# A minibinder against an Acinetobacter transposase

The target was a transposase from Acinetobacter, possibly a single domain of it, and the binder was a 94-residue miniprotein. Nothing was measured: every structure and outcome below came from a structure prediction model.

Target sequence: MNNKEFVKELINTVSDEYIDTYQQIYSSTLIDNKIKKDPYWFDALTFYQSLSQKDKETLFKIIKQTTIDSTSTILGIIDGPVSLNQISGDFTLTYTENEKTIILNGDLQDEFLTQITERNSSQ

Starting design: DRHFEKAREMALREGEKHGLRLVEDYLAYPPGKPDDPKNRVYVFLLVDERGRRWAYVLKNPRIVLQPADSRDLRDILEAAEEYLGFDFDVEEIR

Backbone model:
Amino acid sequence: MNNKEFVKELINTVSDEYIDTYQQIYSSTLIDNKIKKDPYWFDALTFYQSLSQKDKETLFKIIKQTTIDSTSTILGIIDGPVSLNQISGDFTLTYTENEKTIILNGDLQDEFLTQITERNSSQ
Amino acid sequence: DRHFEKAREMALREGEKHGLRLVEDYLAYPPGKPDDPKNRVYVFLLVDERGRRWAYVLKNPRIVLQPADSRDLRDILEAAEEYLGFDFDVEEIR
């Protein structure tokens, strides 16, 4: 596995699969007595169900963009261009498989944003 | 500055992929906060074999590599802001 493959699967997981999962949860979860007793889910589902279809679509565009920006920030911290408050050292992300270890970070943020851009321009 | 050097290394490697050479580097920041890495904009100027200029602009969480026709760094930052869709709020450049 290399950094390009890692980033590809990271995008598939956080930008595609988890976003689709949350869209399904919000679209299909019934507000029953169990949900009414959960303060977060009761508020979240009530709010979501109050939205027009257009606003629901806008909400998930916002969620997806926030997910992408947060992921980019984390990768930038691991690569080094982005600071983490009161931390002065360097981070190294390694991947070990079959007793072989490689260093994954250095260009993760740049590779992530490149692949995001490529996906958006092909749609 | 270690964060700046990591960003420079990233821009250098990206430029090499496109046949670009790094020729200048700059740090832009809000007034009175030159050492706050969270508000910094890193600007790396690159040139191709024909002398055409490019700017690699890193403002977390975004990075852009775009043509840099102006020699005025302020114009380069404004072009990056226009492409990215938000204002960097920077006033000083080193």

The starting design laid its first helix along the target's loop at G80, P81 and S83, reaching target D90 at one end and D107 and D110 at the other. The binder's strands and a loop at N60 and P61 met a neighbouring helical surface that included target D69, T73, Q109 and L113. Each round altered the current lead, which at the outset was the starting design.

## The strands and the first helix

Round 1 made the change R62K on the binder's fourth strand, where the arginine formed a salt bridge with target D69. The variant scored level with the current lead and was not kept. Lysine made the same salt bridge, so either positive side chain appeared to serve.

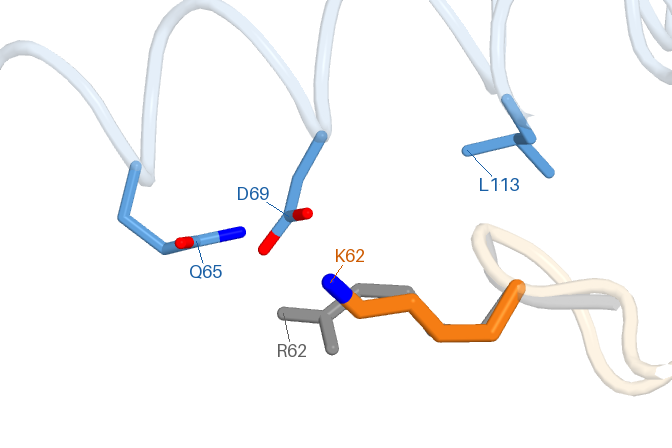
R62K near target Q65, D69 and L113, with the old side chain in gray, the new one in orange and target residues in blue. Here and below, any dashes link polar atoms that lie close in one sampled model; the text follows the consensus of the predictions, so the two can differ.

Round 2 combined K6S and P61W. Binder K6 had rested against target G80 and P81, while binder P61 touched target D69 and hydrogen-bonded to S72 through its backbone. Predicted affinity decreased sharply, and the model could not place the binder with confidence. Serine may have been too short to cover the target loop, or tryptophan too bulky for the proline's place, but the two effects could not be separated.

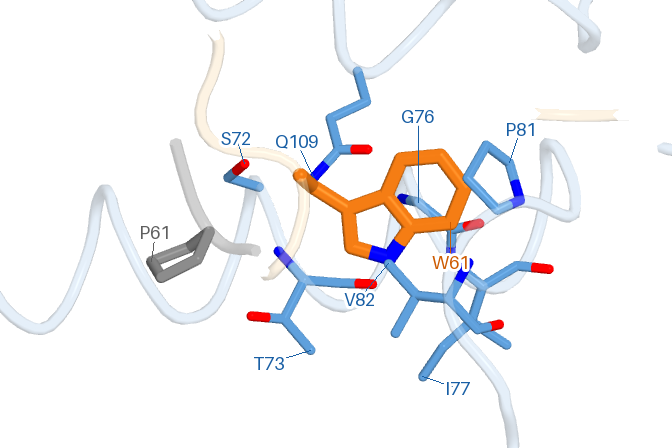
P61W, laid onto the earlier design's pose, with target S72, T73, P81, V82 and Q109 among the residues drawn.

In round 3, A7Q came with I63V. The binder's alanine had sat against target P81, and its isoleucine against target Q109, D110 and L113. This pair scored far below the current lead and gave no reliable pose. A larger polar residue might have crowded P81, and a shorter one at 63 might have loosened the packing on L113. Either or both could have been responsible.

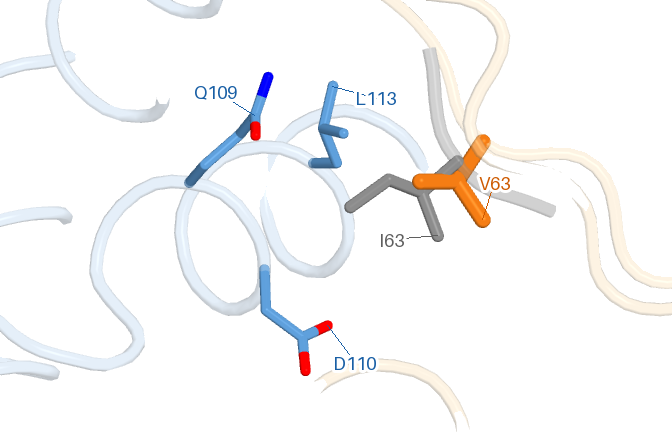
I63V beside target Q109, D110 and L113.

Round 4 tested H3V alone. The binder's histidine had hydrogen-bonded to the backbone of target G80 and lain against P81 and S83. There was a large decrease in predicted affinity. Valine reached only P81, and binder Y42 and L58 both lost their contacts with that proline. A short, branched side chain probably covered too little of the loop to hold the surrounding residues in place.

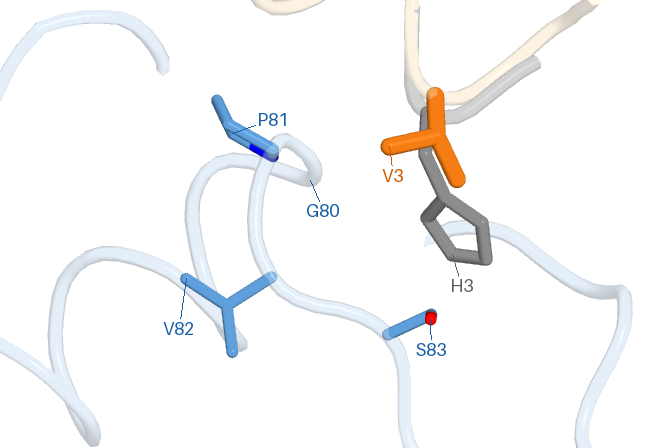
H3V against target G80, P81, V82 and S83.

Round 5 brought in R2L and K17F, at opposite ends of the binder's first helix. R2 had formed a salt bridge with target D90, and K17 had stood near the like charge of target K4. The design scored below the current lead. L2 touched target G89 and D90 without pairing charges, binder K6 took up a salt bridge to D90, and F17 found no lasting contact. Removing two positive charges from a helix facing an acidic surface plausibly cost more than relieving the repulsion gained.

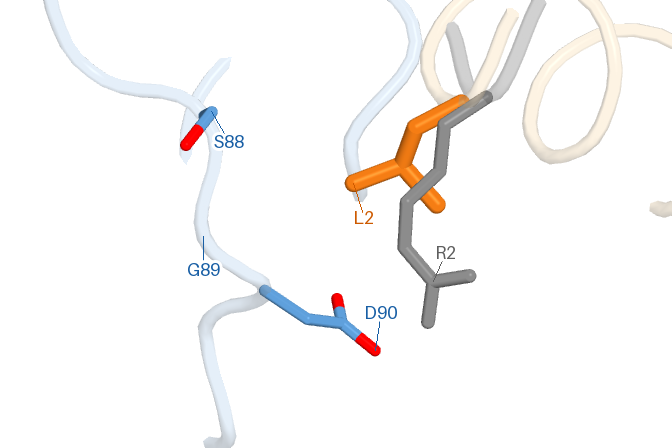
R2L near target S88, G89 and D90.

Round 6 paired R2E with K6F, replacing the binder arginine that met target D90 and the lysine that lay on target G80 and P81. Predicted affinity decreased steeply, and no dependable pose emerged. Glutamate would be expected to repel D90, and phenylalanine removed the other nearby positive charge, though neither change was tested alone.

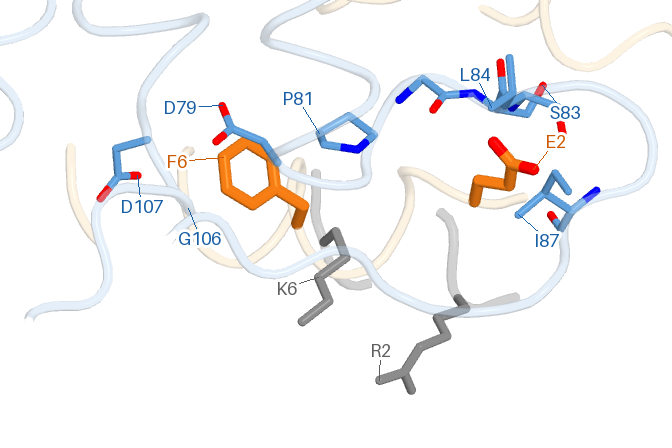
K6F and R2E, laid onto the earlier design's pose, with target D79, P81, V82, S83 and D107 among the residues drawn.

Round 7 made Y56A on the binder's third strand, where the tyrosine both hydrogen-bonded to target D110 and packed against it. The variant scored far below the current lead, and its placement on the target became uncertain. Alanine has neither the hydroxyl nor the ring, so the loss could have reflected the hydrogen bond, the packing, or support for the binder's own fold.

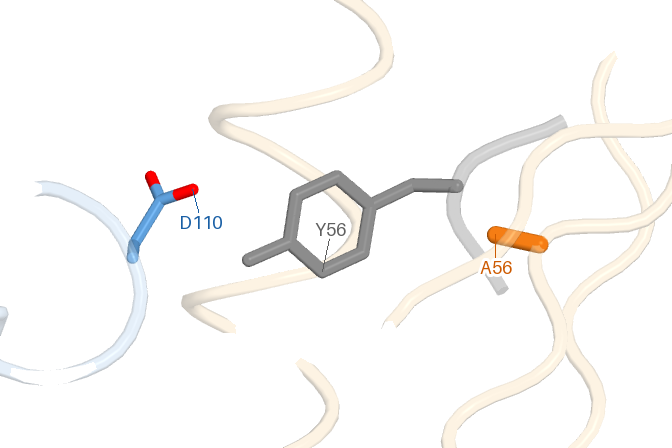
Y56A opposite target D110.

## The binder's loops and the residues around them

Round 8 joined A7V to K38F. Binder A7 had touched target P81, and loop residue K38 had hydrogen-bonded to target N85. Predicted affinity decreased. V7 still met P81 and F38 settled against target V82, but the bond to N85 was gone. Binder H3 and K6 also came off P81, and M10 off target D79, while K6 paired with D90. The bulkier valine may have nudged the helix away from the loop, although the change at 38 could equally have contributed.

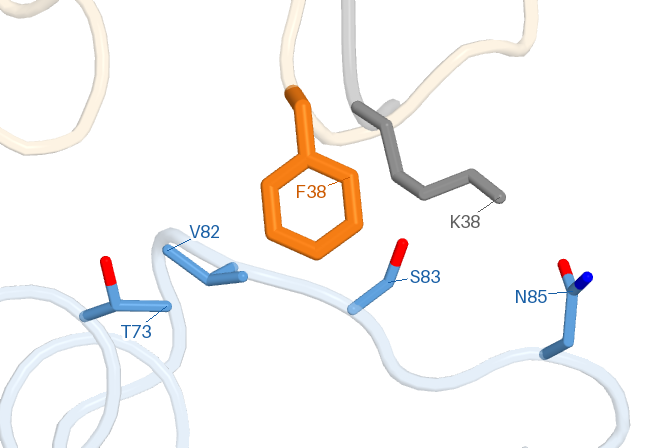
K38F near target T73, V82, S83 and N85.

Round 9 lengthened a binder loop residue by one methylene with N60Q. The asparagine had hydrogen-bonded to target T73 and Q109 while nestling against T73 and V82. Glutamine scored below it. Q60 kept V82 and the bond to Q109 but lost T73, and binder A7 and M10 slipped from target P81 and D79. The shorter amide seemed to fit the space between its two partners better.

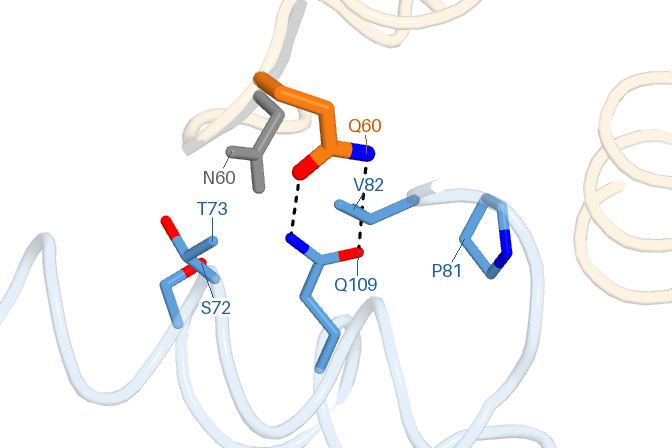
N60Q among target S72, T73, P81, V82 and Q109.

Round 10 tried R62M, putting an uncharged side chain where the binder had a salt bridge to target D69. Predicted affinity was essentially unchanged, and the current lead stayed. Methionine only grazed target D69 and L113, while binder K6 gained a salt bridge to D90. Together with round 1, this suggested that the D69 pairing contributed little.

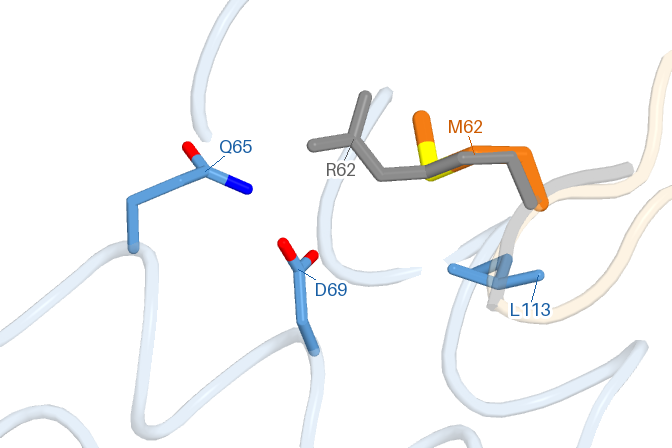
R62M near target Q65, D69 and L113.

## Around target Q109 and D110

Round 11 made E14H in the binder's first helix. The glutamate had pressed against target D110, placing two negative charges close together. Predicted affinity increased greatly, and the variant became the current lead. H14 hydrogen-bonded to D110 and packed on it. Binder K17 left target K4 and formed salt bridges with D107 and D110, and M10 reached Q109, although binder R13 and Y42 gave up their hydrogen bonds to the target backbone. The likely explanation was that a repulsion had become a favourable polar contact, which also let K17 engage the acidic patch.

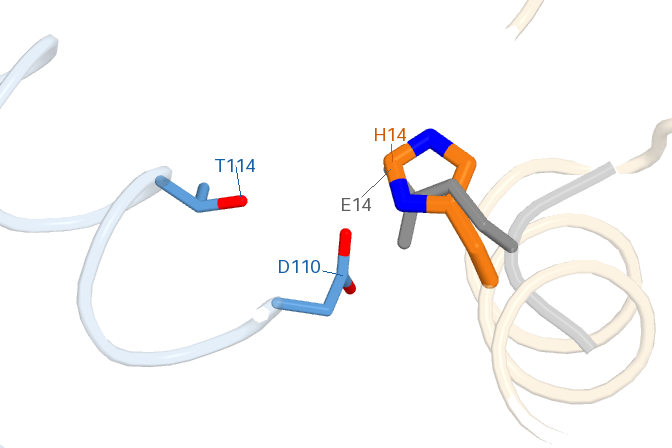
E14H beside target D110 and T114.

Round 12 applied L58K on the binder's third strand, where the leucine now only brushed target P81 and Q109. It scored about the same as the current lead and was not carried forward. K58 lay against P81 and hydrogen-bonded to Q109, and binder R13 regained its bond to the backbone of target G106. However, binder K17 lost its salt bridges to target D110 and E111, and M10 left D107. The gains and losses may simply have cancelled.

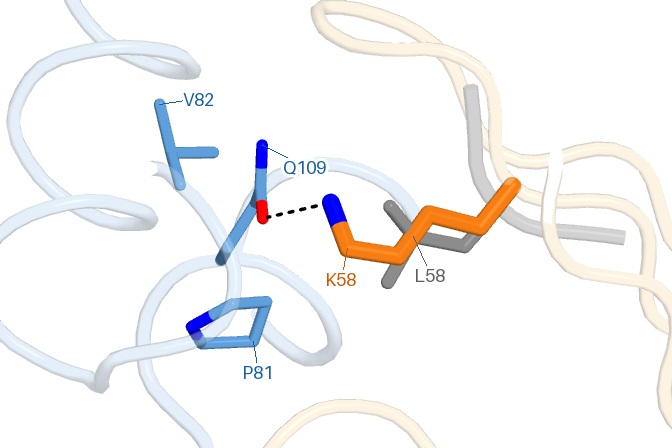
L58K near target P81, V82 and Q109.

Round 13 repeated N60Q, now with H14 present. Binder N60 still linked target T73 and Q109 and touched V82. The result was a score far below the current lead. As before, glutamine held on to V82 and Q109 and let go of T73. The same loss in two backgrounds strengthened the inference that this site depended on the asparagine's length.

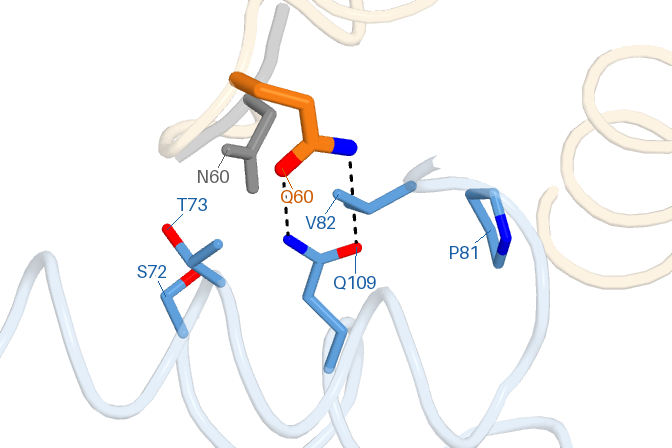
N60Q with target S72, T73, P81, V82 and Q109.

## The first helix and its neighbours

Round 14 combined H3Y with L45I. Binder H3 had bonded to the backbone of target G80 and covered P81 and S83, whereas L45, on the second strand, had no stable contact with the target. Predicted affinity increased, and both changes passed into the current lead. Y3 lay against target V82 and S83 without the G80 bond, binder K38 gained a hydrogen bond to S83, and I45 stayed off the target. Set beside H3V, this suggested that a ring covering the loop mattered more than the histidine's hydrogen bond. An effect of I45 within the binder could not be excluded.

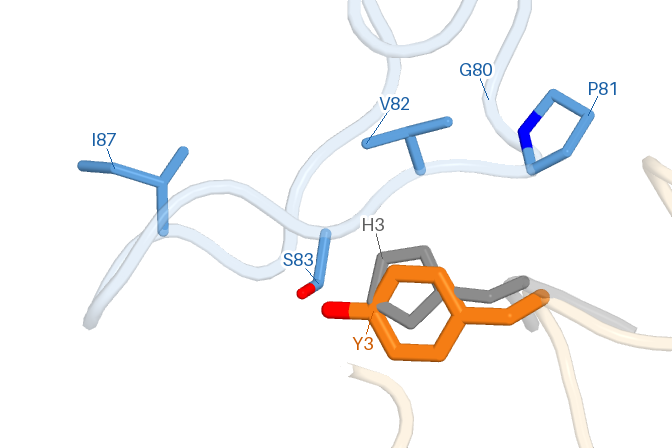
H3Y against target G80, P81, V82, S83 and I87.

Round 15 introduced R2M and Y42W. In the current lead, R2 bonded to the backbone of target S88 and paired with D90, while Y42 made only glancing contact with target P81. The variant scored below that design. M2 skimmed S88 and G89, W42 did not settle on the target, and the bond from binder K38 to target S83 disappeared. Losing the arginine's polar contacts was a plausible cause, but the tryptophan may have shared the blame.

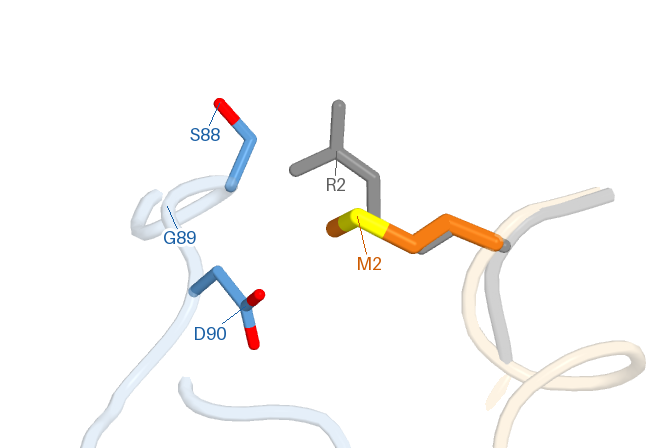
R2M near target S88, G89 and D90.

Round 16 put R13H together with P61L. Binder R13 had lain along target G106 and D107, and P61 had met target D69 and S72. A large decrease in predicted affinity followed, with no trustworthy pose. Histidine would offer less reach and charge near D107, and leucine would relax the loop's constrained backbone. Both replacements of P61 had now accompanied a loss of the pose, though each came with a second change.

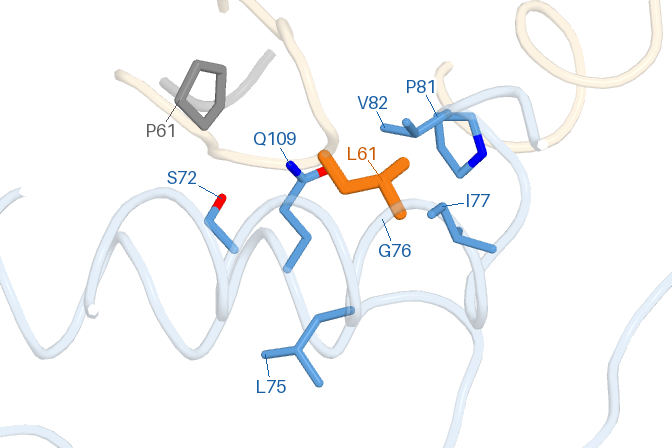
P61L, laid onto the earlier design's pose, with target S72, L75, P81, V82 and Q109 among the residues drawn.

Round 17 made Y3F and H14R. Binder Y3 had covered target V82 and S83, and H14 had hydrogen-bonded to target D110 and packed against it. Predicted affinity decreased. F3 touched P81, V82 and S83, while R14 formed a salt bridge with D110 and a hydrogen bond to target T114. Meanwhile binder K17 lost its bridge to D110, and K38 its bond to S83. Arginine may have displaced K17, or the tyrosine hydroxyl may have mattered, but the contacts did not clearly explain the decline.

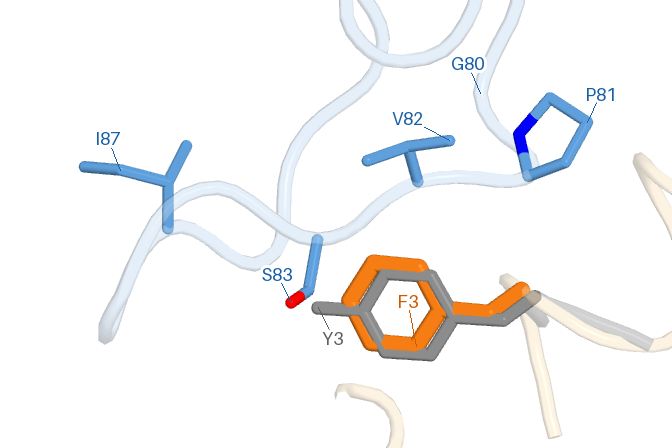
Y3F against target G80, P81, V82, S83 and I87.

## What this target wants from a binder

The best design came from round 14 and carried H3Y, E14H and L45I. It scored far above the starting design, with a confidently modelled interface.

Final design: DRYFEKAREMALRHGEKHGLRLVEDYLAYPPGKPDDPKNRVYVFILVDERGRRWAYVLKNPRIVLQPADSRDLRDILEAAEEYLGFDFDVEEIR

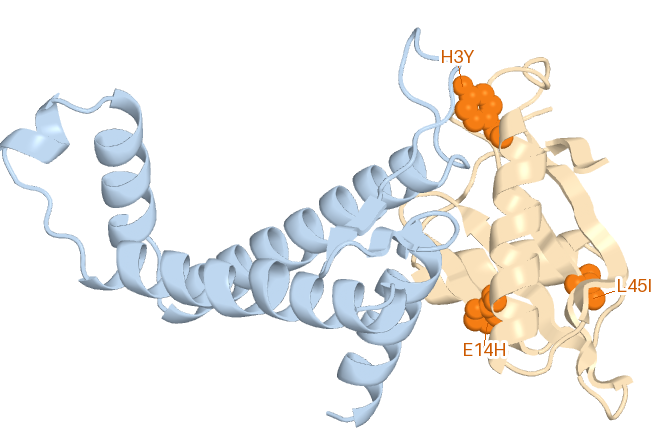
The whole final complex, with the target in pale blue, the binder in pale orange and the side chains that differ from the start as orange spheres.

The predictions favoured hydrogen-bond donors and positive charge facing the target's acidic patch at D107, D110 and E111. Histidine at binder position 14 and tyrosine at 56 had the clearest support, with K17 supplying salt bridges alongside. An acidic residue at 14 was the thing to avoid, and the design with arginine there did not improve on histidine.

Over the target loop from G80 to S83, the predictions favoured an aromatic ring at binder position 3, with tyrosine in the best design, and disfavoured valine. At binder position 60 they preferred asparagine, which spanned target T73 and Q109, to the longer glutamine.

Weaker evidence, from paired changes only, favoured keeping binder R2 and K6 near target D90, a small residue at 7 against P81, and R13, K38, P61 and I63 as they were. Binder positions 58 and 62 tolerated the replacements tried, and extra contacts or charge pairing there brought no predicted gain.